# Mutational analysis of a nanobody designed against a TfoX C-terminal domain

The surface covered by this nanobody is mostly helical and mixes hydrophobic side chains with charged ones. It belongs to the target, a TfoX C-terminal domain-containing protein from Oceanospirillaceae. All structures and binding outcomes described here are computed, not measured.

Target sequence: MVAISSLKNLGEKSAEQLLTVGIKSAEELRQVGAVEAYVLLKRHYQKGISLNFLYAMEAGLRNIHWQDITIDEKLVLQTQVEALMEIYQNYDKL

Starting nanobody: QVQLVESGGGLVQAEGSLRLSCLVSGDALGVYPAGWYRQAPGKQREFVARIFVLGGTTYADSVRGRFTISKDNSKKTLYLQMGSLQPEDTAVYYCRLGSTGDYWGQGTQVTVSS

Structure prediction before any mutation:
């Protein structure tokens, strides 16, 4: 299958990190999506996962350079991340 | 306090189909990644399929194209549709929620006869 490191903006370190959260290929990253992948990474690593990784994954899935993601698109992605983080956190208290 | 109850296992002939269900207590299915694992006699438990909170899916290579994971949050049920079954798929199948504390069901036996 297609390696994550073959996507634009992503390398071997990105692929290794995504493997730790159960995402082993570019096809799987596309199925999960950049937003949920980022949330999984943030929850797993606690620190060291920046928003640039979110943008790199999104751009890689779109086959564009990460610098071509617009400010408005970044805000949408961040909002989706915040909503999904809240979902994951609300049930940690069950 | 999260409870998982599998059902739908049984005896099926090779090339047959079977659907497993996992009833999940409360609202947990909507907020955790969920998945299926299996354990054949004498082997370690292995990953089969996973569905993430937003609906993305991943599969073990051995089942890709034959099995489909899905969920219905309103029915609080996780599913595994298994097609083109082979004797090598014989195992106890477990559902799992990936969360703080890890939650597992008790398992349901699937036996595929040749």
């Amino acid at each position: 299958m297609v390696a994550i490191s073959s996507l634009k903006n992503l390398g071997e370190k990105s692929a290794e990190q995504l493997l730790t959260v159960g995402i082993k290929s570019a096809e799987e990253l596309r199925q999960v999506g950049a937003v949920e992948a980022y949330v999984l990474l943030k929850r797993h690593y606690q620190k060291g996962i920046s928003l640039n990784f979110l943008y790199a994954m999104e751009a890689g899935l779109r086959n564009i350079h990460w610098q071509d993601i617009t400010i408005d698109e970044k805000l949408v992605l961040q909002t989706q991340v915040e909503a999904l983080m809240e979902i994951y956190q609300n049930y940690d208290k069950l | 306090q999260v409870q998982l109850v599998e059902s739908g296992g049984g005896l099926v002939q090779a090339e047959g189909s079977l659907r497993l269900s996992c009833l999940v207590s409360g609202d947990a299915l909507g907020v955790y990644p969920a998945g299926w694992y299996r354990q054949a006699p004498g082997k370690q438990r292995e990953f089969v399929a996973r569905i993430f909170v937003l609906g993305g899916t991943t599969y073990a290579d051995s089942v890709r194209g034959r099995f489909t994971i899905s969920k219905d949050n309103s029915k609080k049920t996780l599913y595994l549709q298994m097609g083109s079954l082979q004797p090598e798929d014989t195992a106890v199948y477990y559902c799992r929620l990936g969360s703080t504390g890890d939650y597992w069901g008790q398992g349901t036996q699937v036996t595929v006869s040749s």

Numbering is sequential along each chain and follows no antibody scheme. Initially, the binder's CDR1 loop lies against target Tyr88 and Tyr91, while CDR2 covers target Glu28, Val32, Glu36, Leu40, Leu84 and Tyr88. Binder framework residues Asp61 and Arg64 form salt bridges with target Lys24 and Glu28, respectively. Each variant is built on the best design so far and compared with it.

## 1. Positions 34, 98 and 100

Once alanine 34 to valine, glycine 98 to aspartate and threonine 100 to lysine are introduced together, the binder is predicted to bind more tightly. Binder Thr100 in CDR3 grazes target Asp92 beforehand, but none of the new side chains, in CDR1 or CDR3, makes a steady contact. The contacts leave the gain unexplained, and no single mutation can be credited. All three are carried forward.

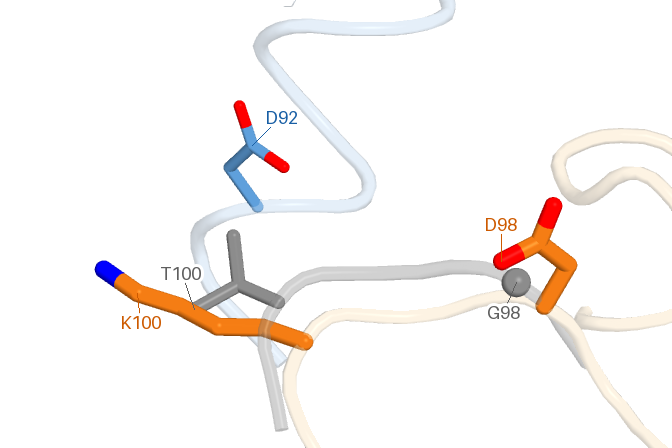
Threonine 100 to lysine and glycine 98 to aspartate near target Asp92, with old side chains gray, new ones orange and target residues blue. Here and below, any dashes link polar atoms that lie close in one sampled model; the discussion ignores those that don't recur across predictions.

## 2. Position 30

Incorporating glycine 30 to arginine is not expected to alter affinity. Neither residue at this CDR1 position holds a steady contact with the target, so the added charge apparently finds no partner. Glycine stays.

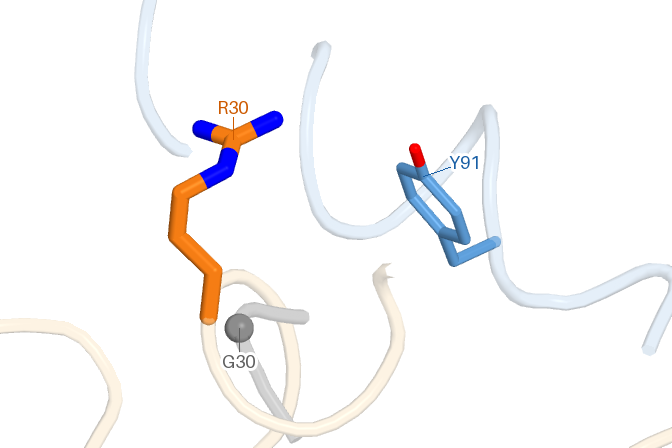
Glycine 30 to arginine, with target Tyr91.

## 3. Position 32

Tyrosine 32 to isoleucine seems to enhance predicted affinity. The CDR1 tyrosine packs against target Tyr91 and Leu94 and hydrogen bonds to the Tyr91 backbone, whereas isoleucine keeps only the packing against Tyr91. Lost contacts do not explain a gain, although the smaller side chain may settle more easily among its present neighbours. Isoleucine is carried forward.

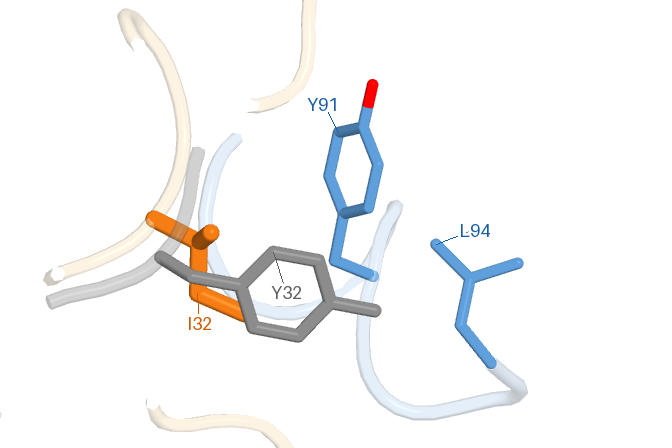
Tyrosine 32 to isoleucine, with target Tyr91 and Leu94.

## 4. Position 56

The binder bearing glycine 56 to phenylalanine is predicted to stick far less well than the best design so far. The CDR2 glycine lightly touches target Gln31 and Val32, and with phenylalanine the complex cannot be modelled reliably. There may be no room for a ring, or the loop may need a backbone conformation that favours glycine. The mutation is rejected.

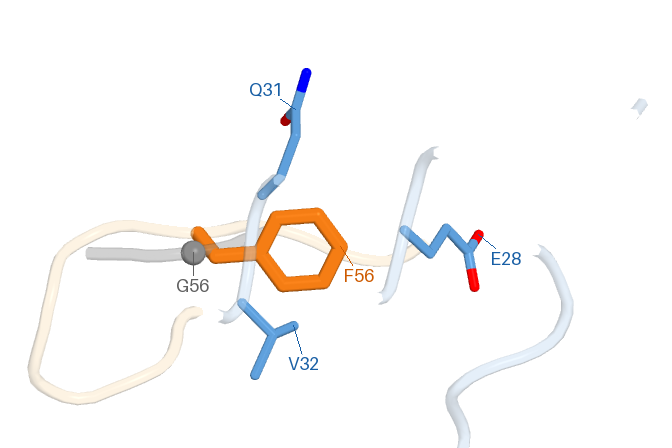
Glycine 56 to phenylalanine, with target Glu28, Gln31 and Val32.

## 5. Position 100

Lysine 100 to arginine does essentially nothing to predicted binding. In this comparison the CDR3 lysine brushes target Asp92, and arginine brushes target Tyr91 instead. Both are long and positively charged, and exchanging one marginal contact for another appears to matter little. Lysine is retained.

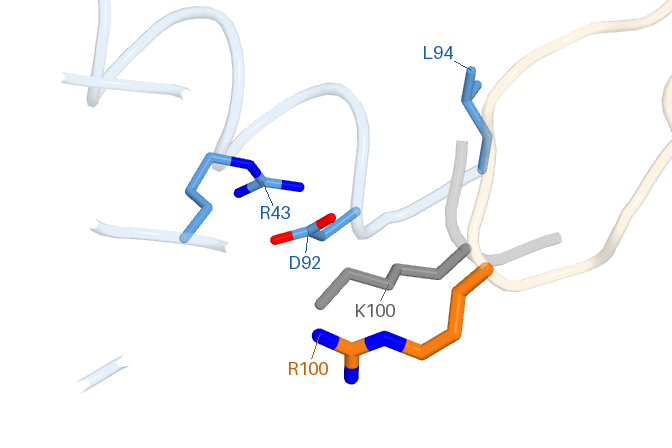
Lysine 100 to arginine, with target Arg43, Asp92 and Leu94.

## 6. Position 27

Aspartate 27 to glutamate is binding-neutral in the model. The mutation lengthens a CDR1 side chain while preserving its charge, and neither form engages the target steadily. Aspartate remains.

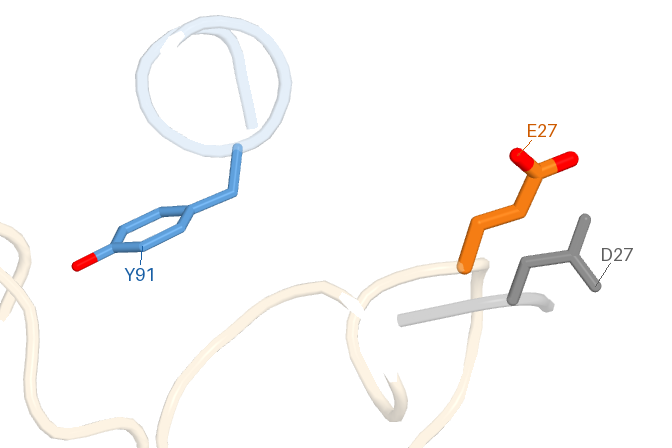
Aspartate 27 to glutamate, with target Tyr91.

## 7. Position 52

With phenylalanine 52 to isoleucine in place, the binder is predicted to bind much more loosely. The CDR2 ring packs against target Val32, Glu36 and Leu40, but isoleucine fails to reach Leu40. Elsewhere, binder Arg50 gains a hydrogen bond to the backbone of target Val21, and binder Val31 loses its packing against target Ile87. A shorter side chain branched at the beta carbon probably fills this hydrophobic patch poorly. Phenylalanine is kept.

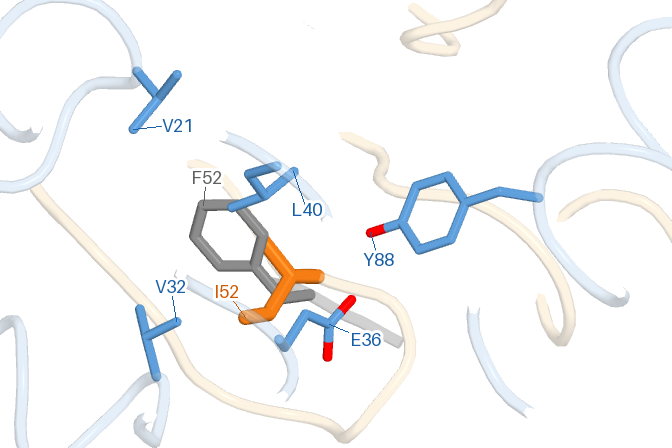
Phenylalanine 52 to isoleucine, with target Val21, Val32, Glu36, Leu40 and Tyr88.

## 8. Position 54

Incorporating leucine 54 to isoleucine is expected to reduce affinity sharply. Both CDR2 residues pack against target Glu36 and Leu84 and hydrogen bond to Glu36 through their backbone, so the contacts do not account for the loss. Moving the branch closer to the backbone might strain the loop or spoil a close fit. Leucine stays.

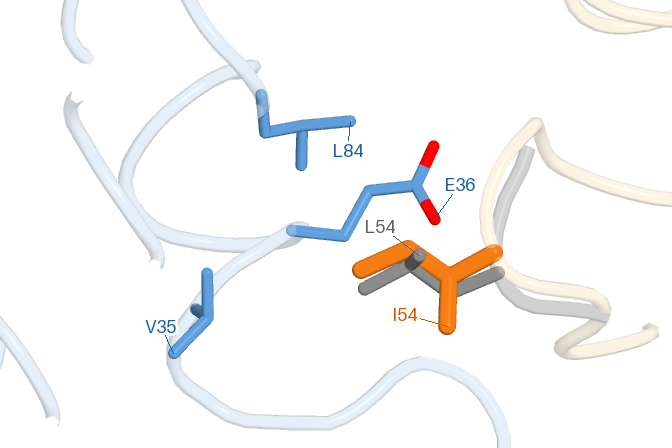
Leucine 54 to isoleucine, with target Val35, Glu36 and Leu84.

## 9. Position 57

Threonine 57 to aspartate seems to diminish predicted affinity. Either CDR2 residue only skims target Gln31, so no contact is lost. A plausible cause is the new negative charge, placed over a region that already carries target Glu28 and Glu36. The mutation is discarded.

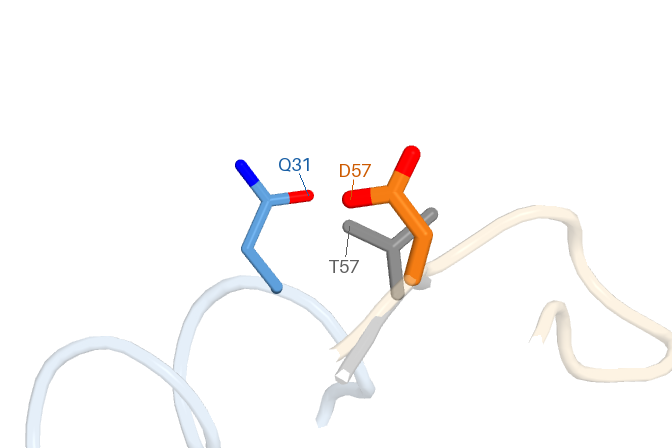
Threonine 57 to aspartate, with target Gln31.

## 10. Positions 58, 99 and 101

The binder bearing threonine 58 to tryptophan, serine 99 to asparagine and glycine 101 to methionine is predicted to stick far worse than the best design so far. Beforehand, binder Thr58 in CDR2 packs against target Glu28, while in CDR3 Ser99 grazes target Tyr91 and Gly101 has no steady partner. The variant yields no trustworthy binding arrangement. Crowding by tryptophan is conceivable, but the three effects cannot be separated. None is kept.

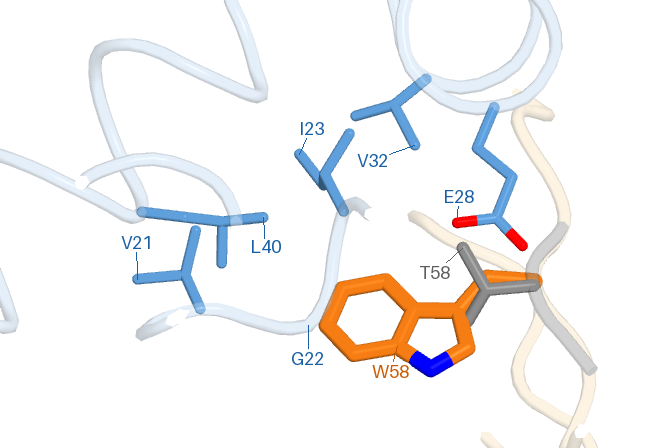
Threonine 58 to tryptophan, with target Val21, Gly22, Ile23, Glu28, Val32 and Leu40.

## 11. Position 52

Phenylalanine 52 to leucine makes essentially no difference to predicted binding. Leucine preserves the packing against target Val32, Glu36 and Leu40. As with isoleucine, binder Arg50 gains its bond to target Val21 and binder Val31 leaves target Ile87, so these shifts are unlikely to explain the isoleucine penalty. Reaching Leu40 appears to matter more than aromaticity. With no gain, phenylalanine stays.

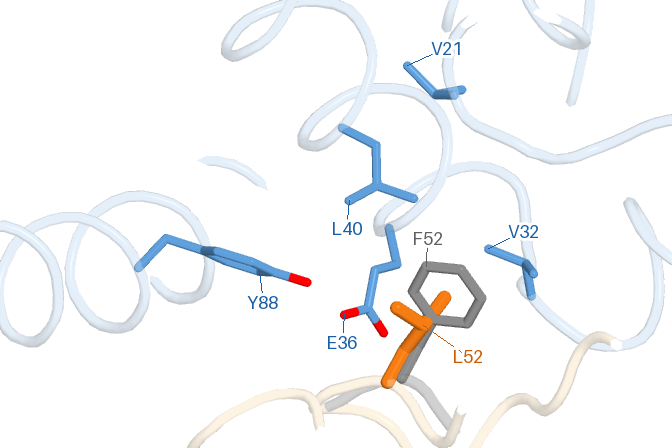
Phenylalanine 52 to leucine, with target Val21, Val32, Glu36, Leu40 and Tyr88.

## 12. Position 57

Threonine 57 to serine is computed to be binding-neutral. Serine keeps the hydroxyl group and the faint contact with target Gln31. The methyl group thus seems dispensable, which fits the inference that aspartate suffers from its charge. Threonine is retained.

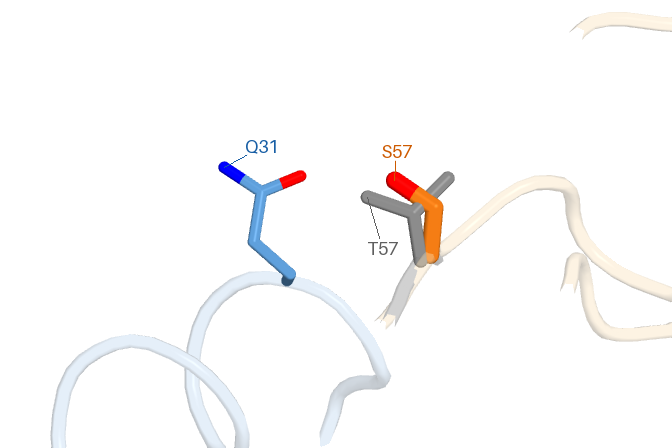
Threonine 57 to serine, with target Gln31.

## 13. Position 101

Once glycine 101 to lysine is introduced, the binder is predicted to bind as before. Glycine has no steady contact here, and lysine just reaches target Leu94. This CDR3 position seems able to accommodate a long side chain without benefiting from it, and glycine remains.

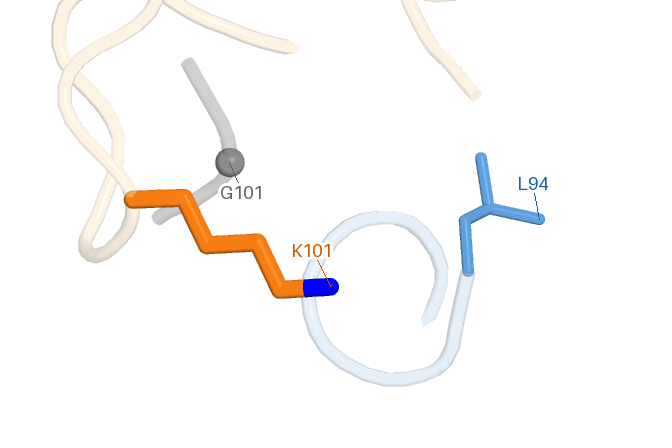
Glycine 101 to lysine, with target Leu94.

## 14. Position 31

Incorporating valine 31 to phenylalanine is expected to boost affinity. Both CDR1 residues pack against target Ile87 and Tyr91, which lie one helical turn apart. The partners are unchanged, but the larger ring probably covers more of their hydrophobic surface. Phenylalanine is carried forward.

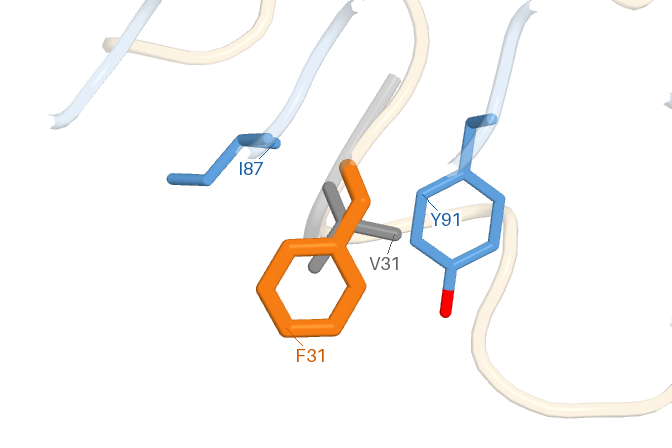
Valine 31 to phenylalanine, with target Ile87 and Tyr91.

## 15. Position 54

Leucine 54 to tyrosine seems to diminish predicted affinity greatly. Tyrosine keeps the backbone hydrogen bond to target Glu36 and the contact with target Leu84, but no longer packs against Glu36. Since both an isomer and a larger aromatic residue fare badly, the site appears to select for the shape of leucine, which stays.

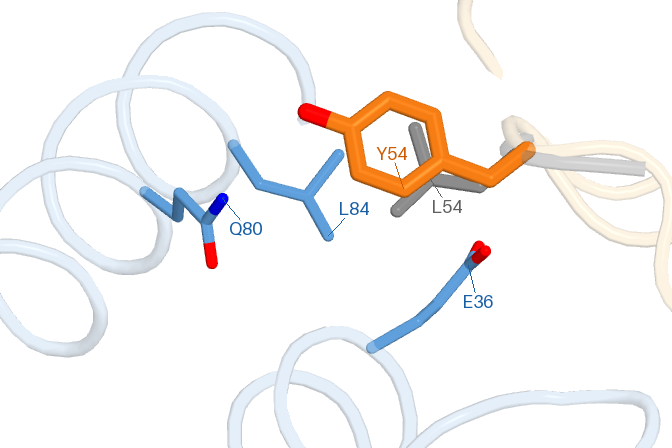
Leucine 54 to tyrosine, with target Glu36, Gln80 and Leu84.

## 16. Position 32

The binder bearing isoleucine 32 to tyrosine is predicted to stick better than the best design so far. Isoleucine here packs against target Tyr91 and Leu94. Tyrosine keeps both, packs against target Asn90 and hydrogen bonds to its backbone, while binder Ser99 gains packing against Leu94.

This reverses the mutation of variant 3, which was also a predicted gain. The only other change adopted since is binder Phe31, and the tyrosine now bonds to Asn90 instead of Tyr91. The neighbouring ring may therefore allow a better placement. Tyrosine is carried forward.

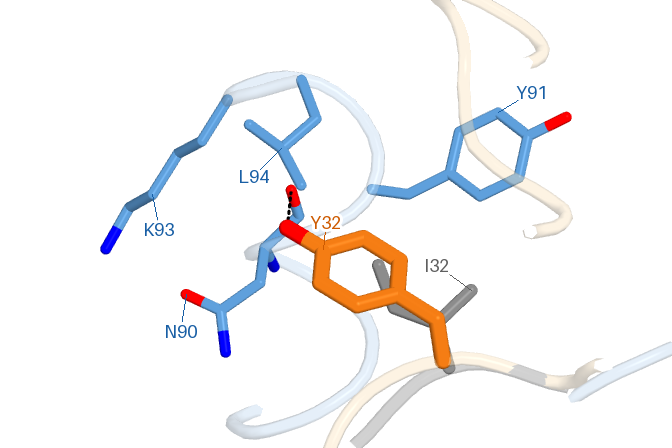
Isoleucine 32 to tyrosine, with target Asn90, Tyr91, Lys93 and Leu94.

## 17. Positions 52, 53 and 100

The combined effect of phenylalanine 52 to tryptophan, valine 53 to tryptophan and lysine 100 to tryptophan is to reduce predicted binding severely. Besides binder Phe52, this replaces Val53, which packs against target Leu84 and Tyr88 and bonds through its backbone to target Glu36. Binder Lys100 by now packs against target Tyr91 and Asp92, with backbone hydrogen bonds to Tyr91 and Leu94. No reliable complex emerges for the variant. The added bulk probably overfills the interface, although no one mutation can be blamed. All are rejected.

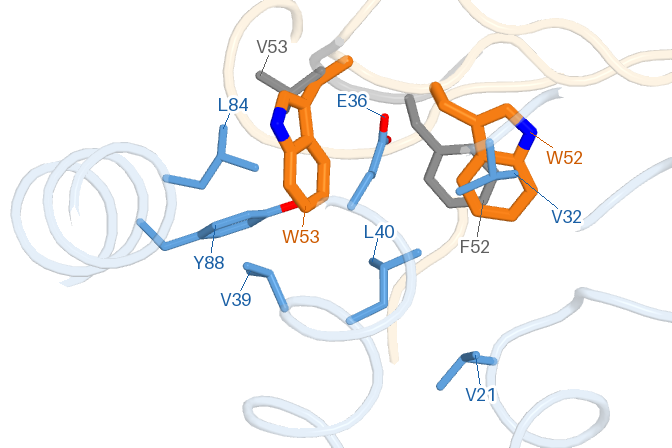
Phenylalanine 52 and valine 53 to tryptophan, with target Val21, Val32, Glu36, Val39, Leu40, Leu84 and Tyr88.

## 18. Position 103

Tyrosine 103 to asparagine is a large predicted loss for binding. The CDR3 tyrosine packs against target Leu94, whereas the small, polar asparagine makes no steady contact. Binder Val2, Tyr32 and Ser99 also lose their packing against Leu94, suggesting that the ring helps hold a cluster around that residue. Tyrosine is kept.

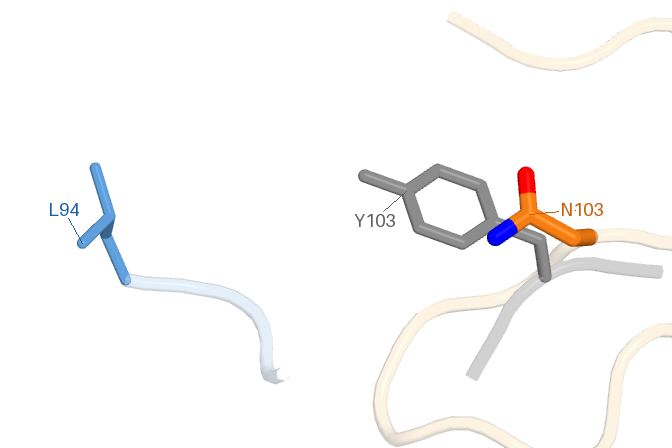
Tyrosine 103 to asparagine, with target Leu94.

## 19. Position 103

With tyrosine 103 to leucine in place, the binder is predicted to bind more loosely. Leucine also fails to engage target Leu94. Binder Gly101 and Tyr59 lose their backbone hydrogen bonds to target Leu94 and Lys24, respectively, and binder Lys100 stops packing against target Asp92. The penalty is milder than for asparagine, so hydrophobicity may help without replacing the ring's reach. Tyrosine remains.

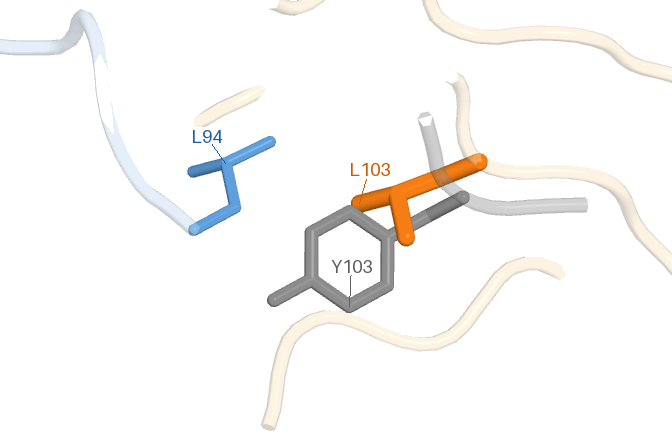
Tyrosine 103 to leucine, with target Leu94.

## The best design

Variant 16 is the best overall, with a confidently modelled interface and far better predicted binding than the starting nanobody. It carries valine 31 to phenylalanine, alanine 34 to valine, glycine 98 to aspartate and threonine 100 to lysine.

Final sequence: QVQLVESGGGLVQAEGSLRLSCLVSGDALGFYPVGWYRQAPGKQREFVARIFVLGGTTYADSVRGRFTISKDNSKKTLYLQMGSLQPEDTAVYYCRLDSKGDYWGQGTQVTVSS

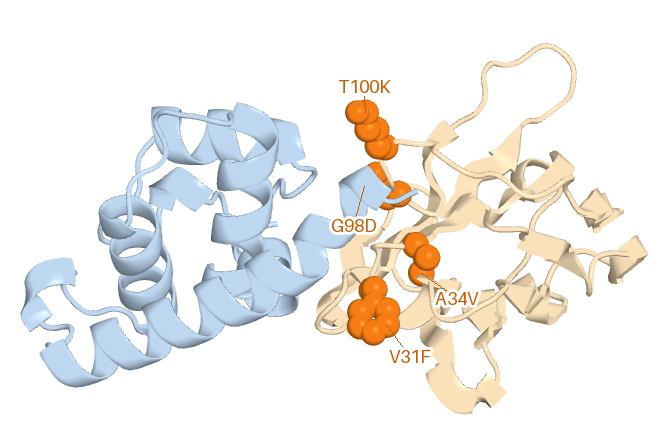
The final complex, with the target pale blue, the binder pale orange and side chains that differ from the start as orange spheres.

## What the target wants from a binder

The predictions favour closely fitted hydrophobic residues in CDR2. Binder position 52 suits phenylalanine or leucine, reaching across target Val32 and Glu36 to Leu40. Position 54 prefers leucine against target Leu84, and the backbone at 53 and 54 hydrogen bonds to target Glu36. Position 57 accepts a small, neutral hydroxyl residue. The nearby framework salt bridges persist but are untested.

Toward the target's C-terminus, the predictions favour aromatic side chains: binder Phe31 against target Ile87, Tyr32 against target Asn90 and Tyr91 when Phe31 is present, and Tyr103 against target Leu94. Binder Val34, Asp98 and Lys100 are supported only as a group, while the single mutations at 27, 30, 100 and 101 offer no further gain.

The models argue against isoleucine at binder position 52 or 54, tyrosine at 54, phenylalanine at 56, aspartate at 57, asparagine or leucine at 103, and several bulky interface substitutions at once.